Fitting an antibody to the strands and loops of a bacterial aldolase

How do you grip a surface where greasy side chains, charged groups and bare backbone lie side by side? Covering the greasy parts pays, but every polar group stripped of water needs a new partner. That is the problem posed by this site on fructose-6-phosphate aldolase from a Bacteroidota bacterium. Every structure and binding outcome here is a computed prediction, with no affinity measurement behind it.

The target, possibly a single domain of the enzyme: MYILKTKGTAKIPDYIQIRDDNFVLVNHFKANVSKQTLEKFNYIKNVNEFTEMMNNLEYGVLKKIE

The starting antibody variable domains: VH: QVQLQESGPGLVKPSETLSLTCTVSGGSVSSDYSYWGWIRQPPGKGLEWIGSILSSGNTFYNPSLKSRVTISVDTSKNQFSLKMNSMTAADTAVYYCARLTLQKKSSSTLVMDLALHYWGQGTLVTVSS VL: QSALTQPPSVSGAPGQRVAISCTGSSALIGDIFYIHWYQQLPRTAPKLLIYGNSKRPSGVPDRFSGSQSGTSASLVITGLQPEDEADYFCQSYLLLSDQAVFGTGTKVTVL

Predicted starting complex, target first:
């Protein structure tokens, strides 16, 4: 799977995209999403590590996960 | 070097289905980090993206055309194809196939820029009775 | 519809500088990351001229340059030559909607 961060504006937040190995969009959500919401995603094994990875992502770059 | 060549009829009757094929040479349609796309250009007008396909068979379509477009890939022939239903005079255009690519940045990262690095020569399709 | 607006035409004398803008609508904010540019000579297929906002493919002269800020981009041609007379299109891939979109196109005329 891949993760990607899109850059927002003053009115539109940053988004996180989850894409499969064929680059097909599986999910997207606001980058300021709560830990409680992240805990509901079955593909996230460690919410604290995932949050730190999201914060450090370069915009517009797909990063392989898992 | 990758080369792309469109083939198919240059004349289509109104209401009929356009069928075009793009043959890929000097590379594989199964190449990593590639989308295979169709673009059209009405005479004297701009470029319109029709849709793209991955070698996996996953497709992405222009929402305004989606209801009448089908793109497919045949990995054994190293080809991908366009079918467009219900052709009208407004669909008269030069049709191009192209390769859109992601850029590898590291072993685990890709730049998702999807520029059209390779274009076919184009084929004119006229819709006329 | 076209989500990227370009001027219909620009012109310059040989040796001059011309610039072509490519501007996304407010609806595309957050969806545009990379702008690419294509040169289309008369009666030919488009050719990639600039990708990833500012990168030149091999064989493209350094008198062509690109830049991007927000939802706007610019292609600059310095030292304008007669063979630069062509149509120029910008393009982006919209990451939120998974679409490629082209600009409206600009005809460059060399006076």

Residues are numbered sequentially along each chain, without an antibody numbering scheme. At the outset, the third heavy-chain loop pairs its backbone with target Gly60, Leu62 and Lys64, several heavy-chain side chains gather around target Phe23, and the light chain reaches from target Leu4 to Thr9 and across to Arg19. Each round mutates the working design, meaning the best so far.

We begin with heavy-chain Tyr33Thr and Thr109Phe, plus light-chain Phe33Gln and Leu96Thr. The tyrosine rests on target Phe23, the threonine on Val61 and Lys63, and the phenylalanine on Thr6, Lys7, Tyr59 and Gly60; the leucine only grazes the target. A note on this set: predicted binding stays about the same, so we keep the starting design. Heavy-chain Thr33 nearly loses Phe23, while Phe109 keeps the old partners. Light-chain Gln33 gives up packing but hydrogen-bonds to the target Lys7 backbone, so gains and losses may cancel.

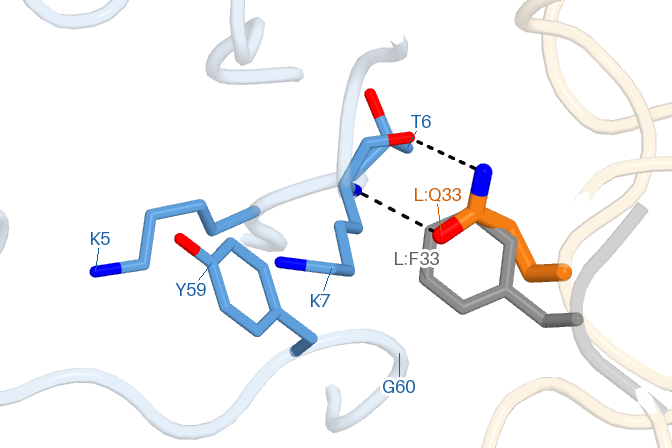
Light-chain Phe33Gln near target Thr6, Lys7, Tyr59 and Gly60, with the old side chain gray, the new one orange and target residues blue. Only one of the repeated predictions is pictured each time, with dashes for its possible hydrogen bonds; the description keeps to bonds found in a majority of the models.

Round two brings heavy-chain Ser34Thr and Thr109Lys. The serine has no lasting target contact, and the threonine lies against target Val61 and Lys63. We try the pair, and binding rises, per the model; this becomes the working design. Lys109 still rests on Val61 and adds a salt bridge to target Glu58. Lysine offers both a greasy stem and a charged tip, a plausible explanation, though Thr34 could contribute from outside the interface.

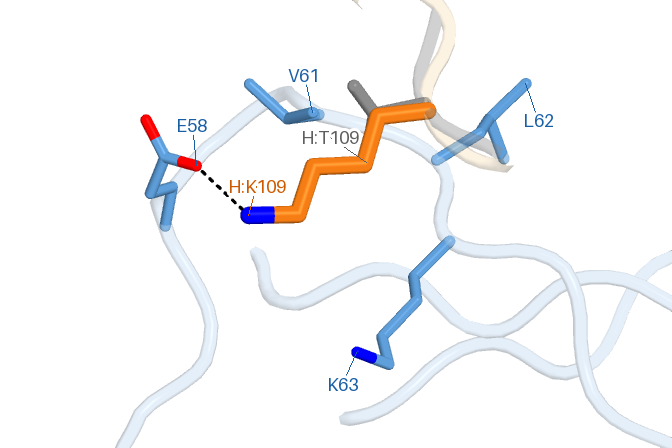
Heavy-chain Thr109Lys with target Glu58, Val61 and Lys63.

Next come heavy-chain Met112Phe and light-chain Phe33Ile. The methionine sits among target Leu4, Arg19 and Leu62, its backbone bonded to Gly60, while the phenylalanine covers Lys7, Tyr59 and Gly60. Here is the story with this variant: it is predicted to bind better, and we carry both mutations forward. Phe112 keeps the same partners, Ile33 retains Tyr59 and Gly60, and heavy-chain Leu54 now reaches target Phe23. A rigid ring may fill the space at 112 more snugly, but the mutations share the credit.

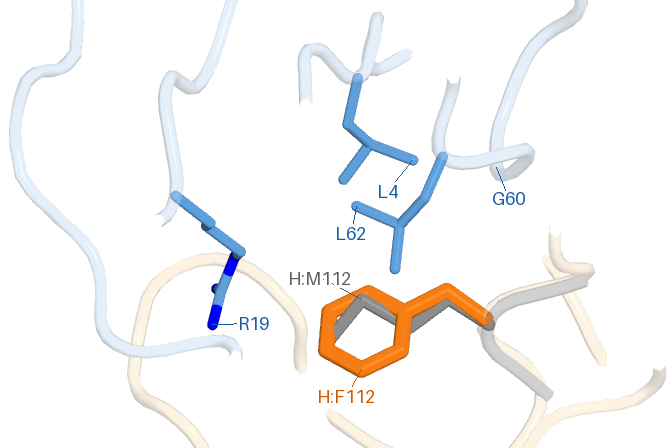
Heavy-chain Met112Phe with target Leu4, Arg19, Gly60 and Leu62.

Round four pairs heavy-chain Phe112Trp with light-chain Leu95Met. That leucine lies on target Leu4 and Thr6 and makes backbone hydrogen bonds to Gln17 and Arg19; the phenylalanine sits as just described. These mutations leave the predicted hold far looser than the working design's. Trp112 actually adds target Phe23 to its neighbors, but Met95 loses Thr6 and Gln17, and surrounding contacts shift. The bigger ring may crowd the site, or the leucine's branched shape may be missed.

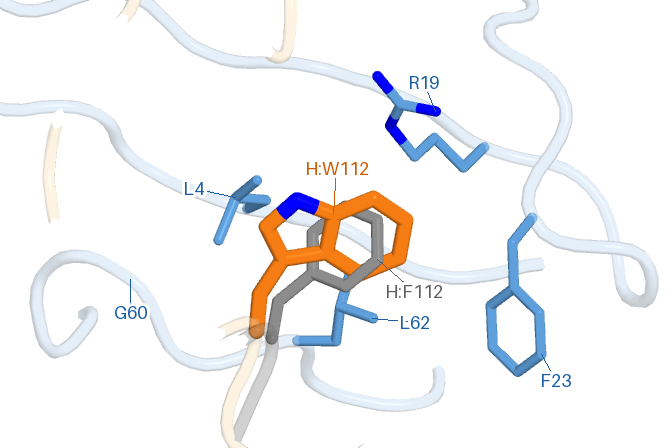
Heavy-chain Phe112Trp with target Leu4, Arg19, Phe23 and Leu62.

Now take heavy-chain Ser108Gly and Phe112Met. The serine pairs backbone to backbone with target Lys64, and the ring touches Leu4, Arg19 and Leu62. Once these are introduced, the antibody becomes a weaker predicted binder. Gly108 has no steady contact, and Met112 misses Leu4. Glycine can make the same backbone bond in principle, so its flexibility may be letting the loop wander.

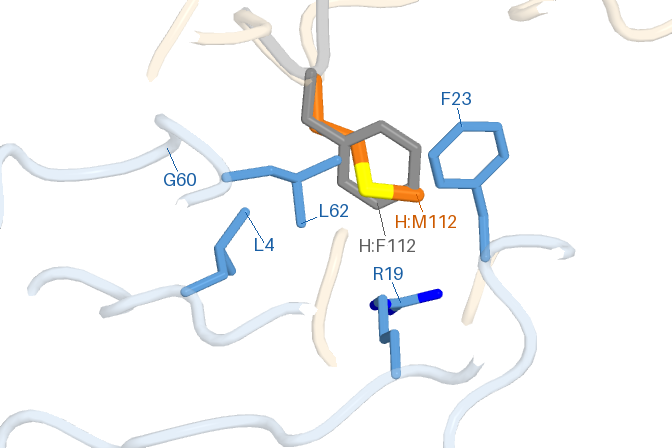
Heavy-chain Phe112Met with target Leu4, Arg19 and Leu62.

Round six is heavy-chain Ser56Gln and Ser108Lys. Ser56 just brushes target Asn22, and Ser108 has its backbone bond to Lys64. For this pair, computed binding stays roughly put, and neither mutation is kept. Gln56 remains marginal, while Lys108 preserves the bond and leans on Lys64. Extra contact between like-charged side chains may bring little net benefit.

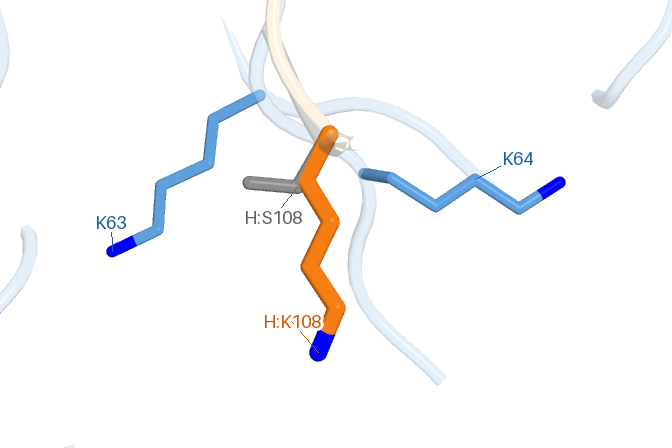
Heavy-chain Ser108Lys with target Lys63 and Lys64.

We turn to heavy-chain Leu102Asn and Val111Ile. The leucine nestles against target Phe23 and Leu62, whereas the valine hardly meets Gly60. When we try them, binding drops in the model. Asn102 scarcely reaches either hydrophobic partner, and Ile111 is as peripheral as the valine was. The likelier culprit is the polar amide, a poor match for a greasy patch.

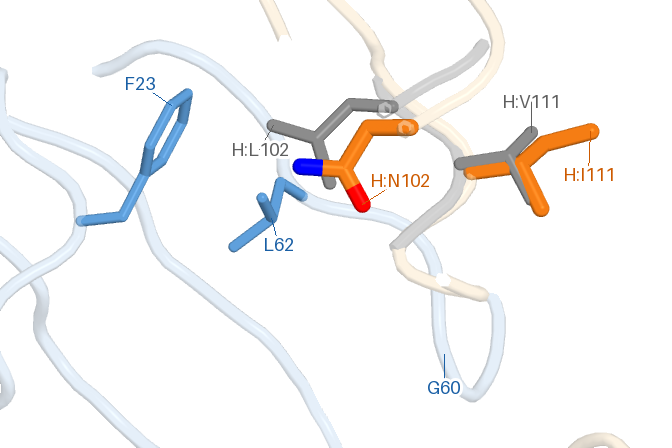
Heavy-chain Leu102Asn and Val111Ile with target Phe23, Gly60 and Leu62.

Round eight combines heavy-chain Tyr35Asp and Ser108Leu, replacing a ring that lies on target Phe23 and the serine paired with Lys64. This variant is predicted to bind far worse. No reliable bound arrangement emerges, so we have no new contacts to read. Putting a carboxylate beside Phe23 is chemically costly, which makes Asp35 a suspect, though Leu108 is not cleared.

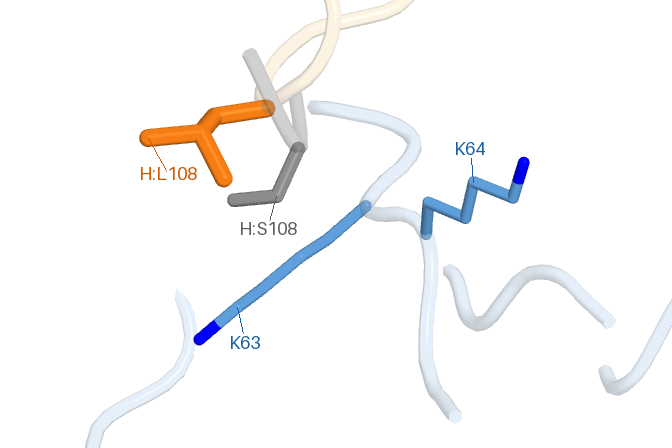
Heavy-chain Ser108Leu with target Lys63 and Lys64.

Consider now heavy-chain Tyr33Leu and Phe112Gln. The tyrosine touches target Phe23; the phenylalanine spans Leu4, Arg19 and Leu62 and bonds to the Gly60 backbone. The pair leaves the modelled grip much looser. Leu33 still meets Phe23, although heavy-chain Tyr35 no longer does. Gln112 keeps only Leu62 and loses the backbone bond, suggesting that a polar side chain cannot seat this part of the loop as well.

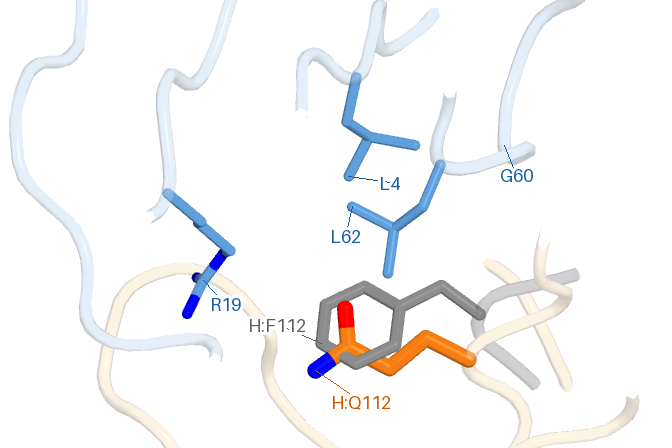
Heavy-chain Phe112Gln with target Leu4, Arg19, Gly60 and Leu62.

Round ten makes heavy-chain Leu54Val and light-chain Ile33Thr. The leucine covers target Asn22 and Phe23, and the isoleucine covers Tyr59 and Gly60. With these in place, the antibody becomes a far weaker binder by prediction. Val54 only skims Asn22, and Thr33 disengages. Light-chain Ile32 moves onto Tyr59 and Gly60, but heavy-chain Phe112 loses its backbone bond. Both replacements may simply be too short.

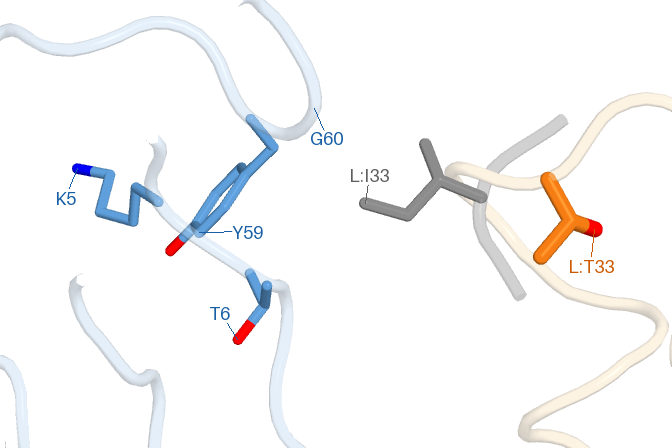
Light-chain Ile33Thr with target Thr6, Tyr59 and Gly60.

Then we have heavy-chain Asn58Arg and light-chain Gly30Pro. The asparagine rests on target Val24, and the glycine is only loosely near Thr6 and Lys7. Predicted binding here is essentially unchanged, and the working design stands. Arg58 keeps Val24 without finding a charged partner, and Pro30 picks up target Ile12, apparently too little to matter.

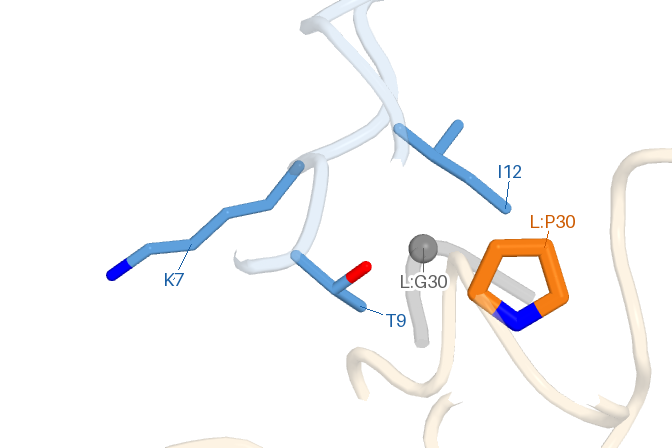
Light-chain Gly30Pro with target Lys7, Thr9 and Ile12.

Round twelve combines heavy-chain Asn58Thr and Lys109Thr with light-chain Ile29Phe and Tyr34Phe. Beforehand, the asparagine touches target Val24, the lysine Glu58 and Val61, and the isoleucine Thr9; the tyrosine lies on Gly60 and hydrogen-bonds to the Tyr59 backbone. We try them together, and modelled binding holds about steady, so none is adopted. Thr58 shifts to Asn22, Thr109 rests on Val61 and Lys63, and both new rings keep the old packing. The salt bridge from 109 and the tyrosine's bond vanish, but heavy-chain Ser56 and Ser108 gain hydrogen bonds to target Asn22 and Lys63, perhaps in compensation.

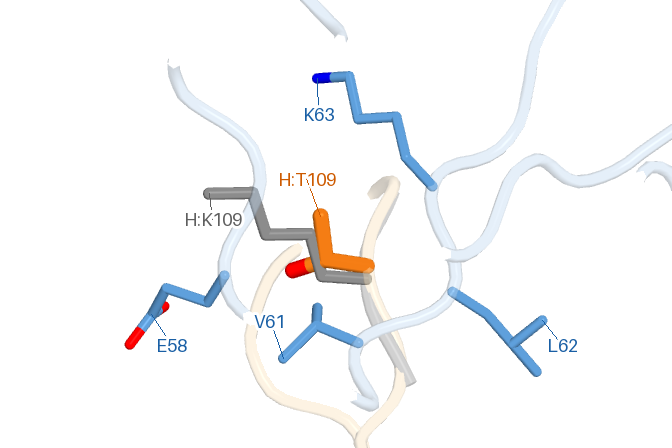
Heavy-chain Lys109Thr with target Glu58, Val61 and Lys63.

Next are heavy-chain Ser108Asp, Val111Ile and Leu116Phe, with light-chain Gly30Glu. Of the old residues, only the serine is firmly engaged, through its backbone bond to target Lys64. This variant is expected to bind better, and it becomes the working design. Asp108 keeps that bond and adds a salt bridge to target Lys63. Glu30 settles against target Tyr15 and His28, hydrogen-bonding to the histidine. Ile111 stays marginal, and Phe116 makes no steady contact. The acids are the natural explanation, although neither is tested alone and neighboring contacts also shift.

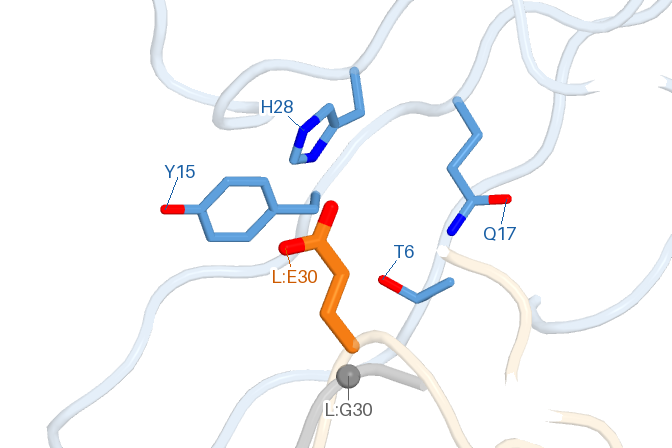
Light-chain Gly30Glu with target Tyr15 and His28, the old binder laid onto the new pose.

Round fourteen brings heavy-chain Tyr33Phe, Ile111Leu and Phe112Asn, with light-chain Glu30Phe. The tyrosine touches target Phe23, the isoleucine grazes Gly60, the phenylalanine contacts Leu4, Arg19, Phe23 and Leu62, and the glutamate engages Tyr15 and His28. The set leaves the predicted hold far looser. Asn112 keeps its backbone bond but rests only on Leu62, and heavy-chain Phe33 hardly reaches Phe23. Light-chain Phe30 loses the His28 bond while gaining Ile12 and a backbone bond to Gln17. Lost hydrophobic bulk at 112 is a likely contributor.

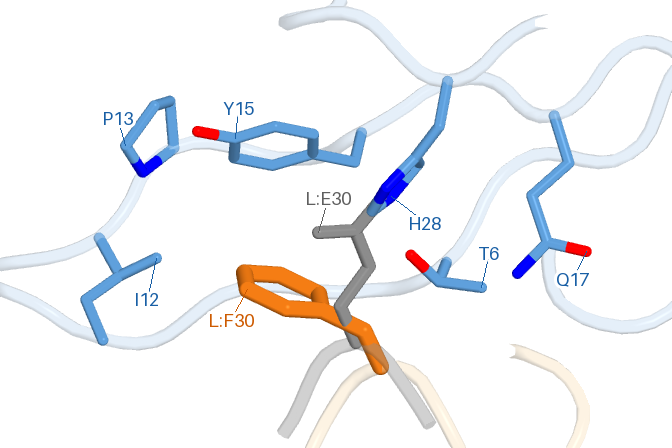
Light-chain Glu30Phe with target Ile12, Tyr15, Gln17 and His28.

Now we make heavy-chain Leu54Asp and Leu102Ile, plus light-chain Ile29Lys and Leu95Ile. In that order, the old residues lie on target Asn22, on Phe23, along Gly8, Thr9 and Ile12, and on Gln17 with a backbone bond to Arg19. Once these are introduced, the antibody is a much weaker predicted binder. The model cannot place it with confidence, so contacts offer no explanation. Charges replacing hydrophobic side chains could be responsible, as could the altered branching.

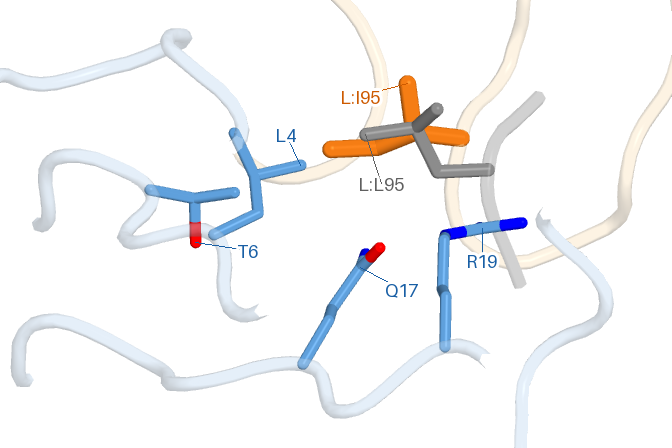
Light-chain Leu95Ile with target Leu4, Thr6, Gln17 and Arg19.

Round sixteen is heavy-chain Lys109Ser and light-chain Glu30Ala. The lysine bridges to target Glu58 and lies along Val61 and Lys63, while the glutamate meets Tyr15 and His28. For this pair, computed binding goes down. Both small replacements barely reach the target, and heavy-chain Leu110 and Phe112 lose target Leu62 and Phe23, respectively. Since threonine at 109 is tolerated in round twelve, lost packing may matter as much as lost charge.

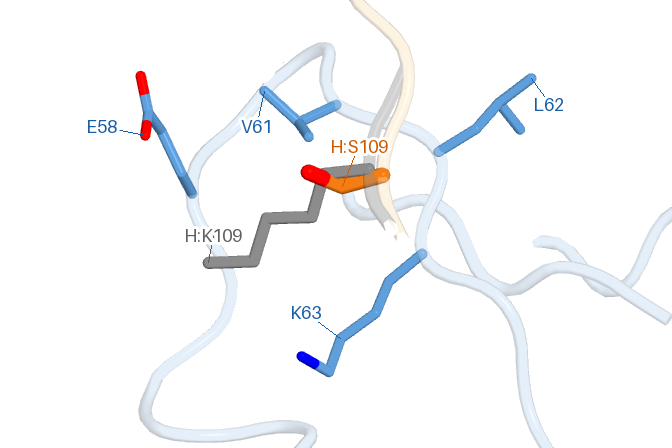
Heavy-chain Lys109Ser with target Glu58, Val61 and Lys63.

The best design overall is the one from round thirteen, predicted to bind far better than the start, with a confidently modelled interface. It carries heavy-chain Ser34Thr, Ser108Asp, Thr109Lys, Val111Ile, Met112Phe and Leu116Phe, and light-chain Gly30Glu and Phe33Ile.

Its sequence: VH: QVQLQESGPGLVKPSETLSLTCTVSGGSVSSDYTYWGWIRQPPGKGLEWIGSILSSGNTFYNPSLKSRVTISVDTSKNQFSLKMNSMTAADTAVYYCARLTLQKKSSDKLIFDLAFHYWGQGTLVTVSS VL: QSALTQPPSVSGAPGQRVAISCTGSSALIEDIIYIHWYQQLPRTAPKLLIYGNSKRPSGVPDRFSGSQSGTSASLVITGLQPEDEADYFCQSYLLLSDQAVFGTGTKVTVL

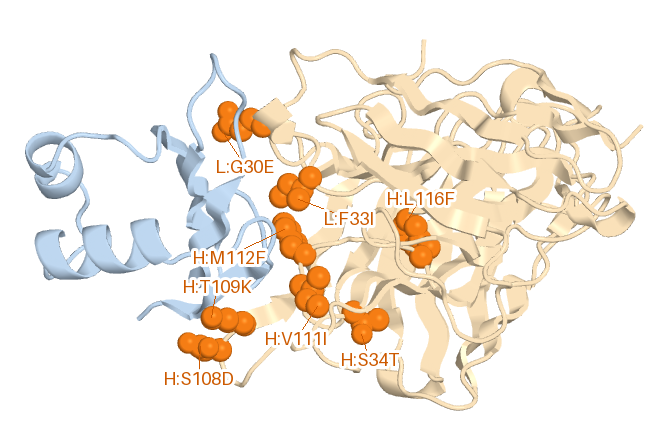
The final complex, with the target pale blue, the binder pale orange and the side chains that differ from the start as orange spheres.

So what does this target want? Remembering that mutations always come in groups here, the predictions favor a hydrophobic center on a paired backbone. Heavy-chain positions 108, 110 and 112 bond to the backbone of target Lys64, Leu62 and Gly60. Phenylalanine suits 112, against target Leu4, Arg19 and Leu62, while heavy-chain Tyr33, Tyr35, Leu102 and Leu110 surround target Phe23. Heavy-chain Leu54 and light-chain Ile29, Ile33 and Leu95 extend that nonpolar cover.

Around the center, the predictions favor complementary polar groups: heavy-chain Lys105 and Lys109 for target Glu58, heavy-chain Asp108 for Lys63, light-chain Asp98 for Arg19, and light-chain Glu30 for His28. They argue against polar or charged replacements in the hydrophobic center, glycine at heavy-chain 108, tryptophan at 112, and side chains too short to reach their partners.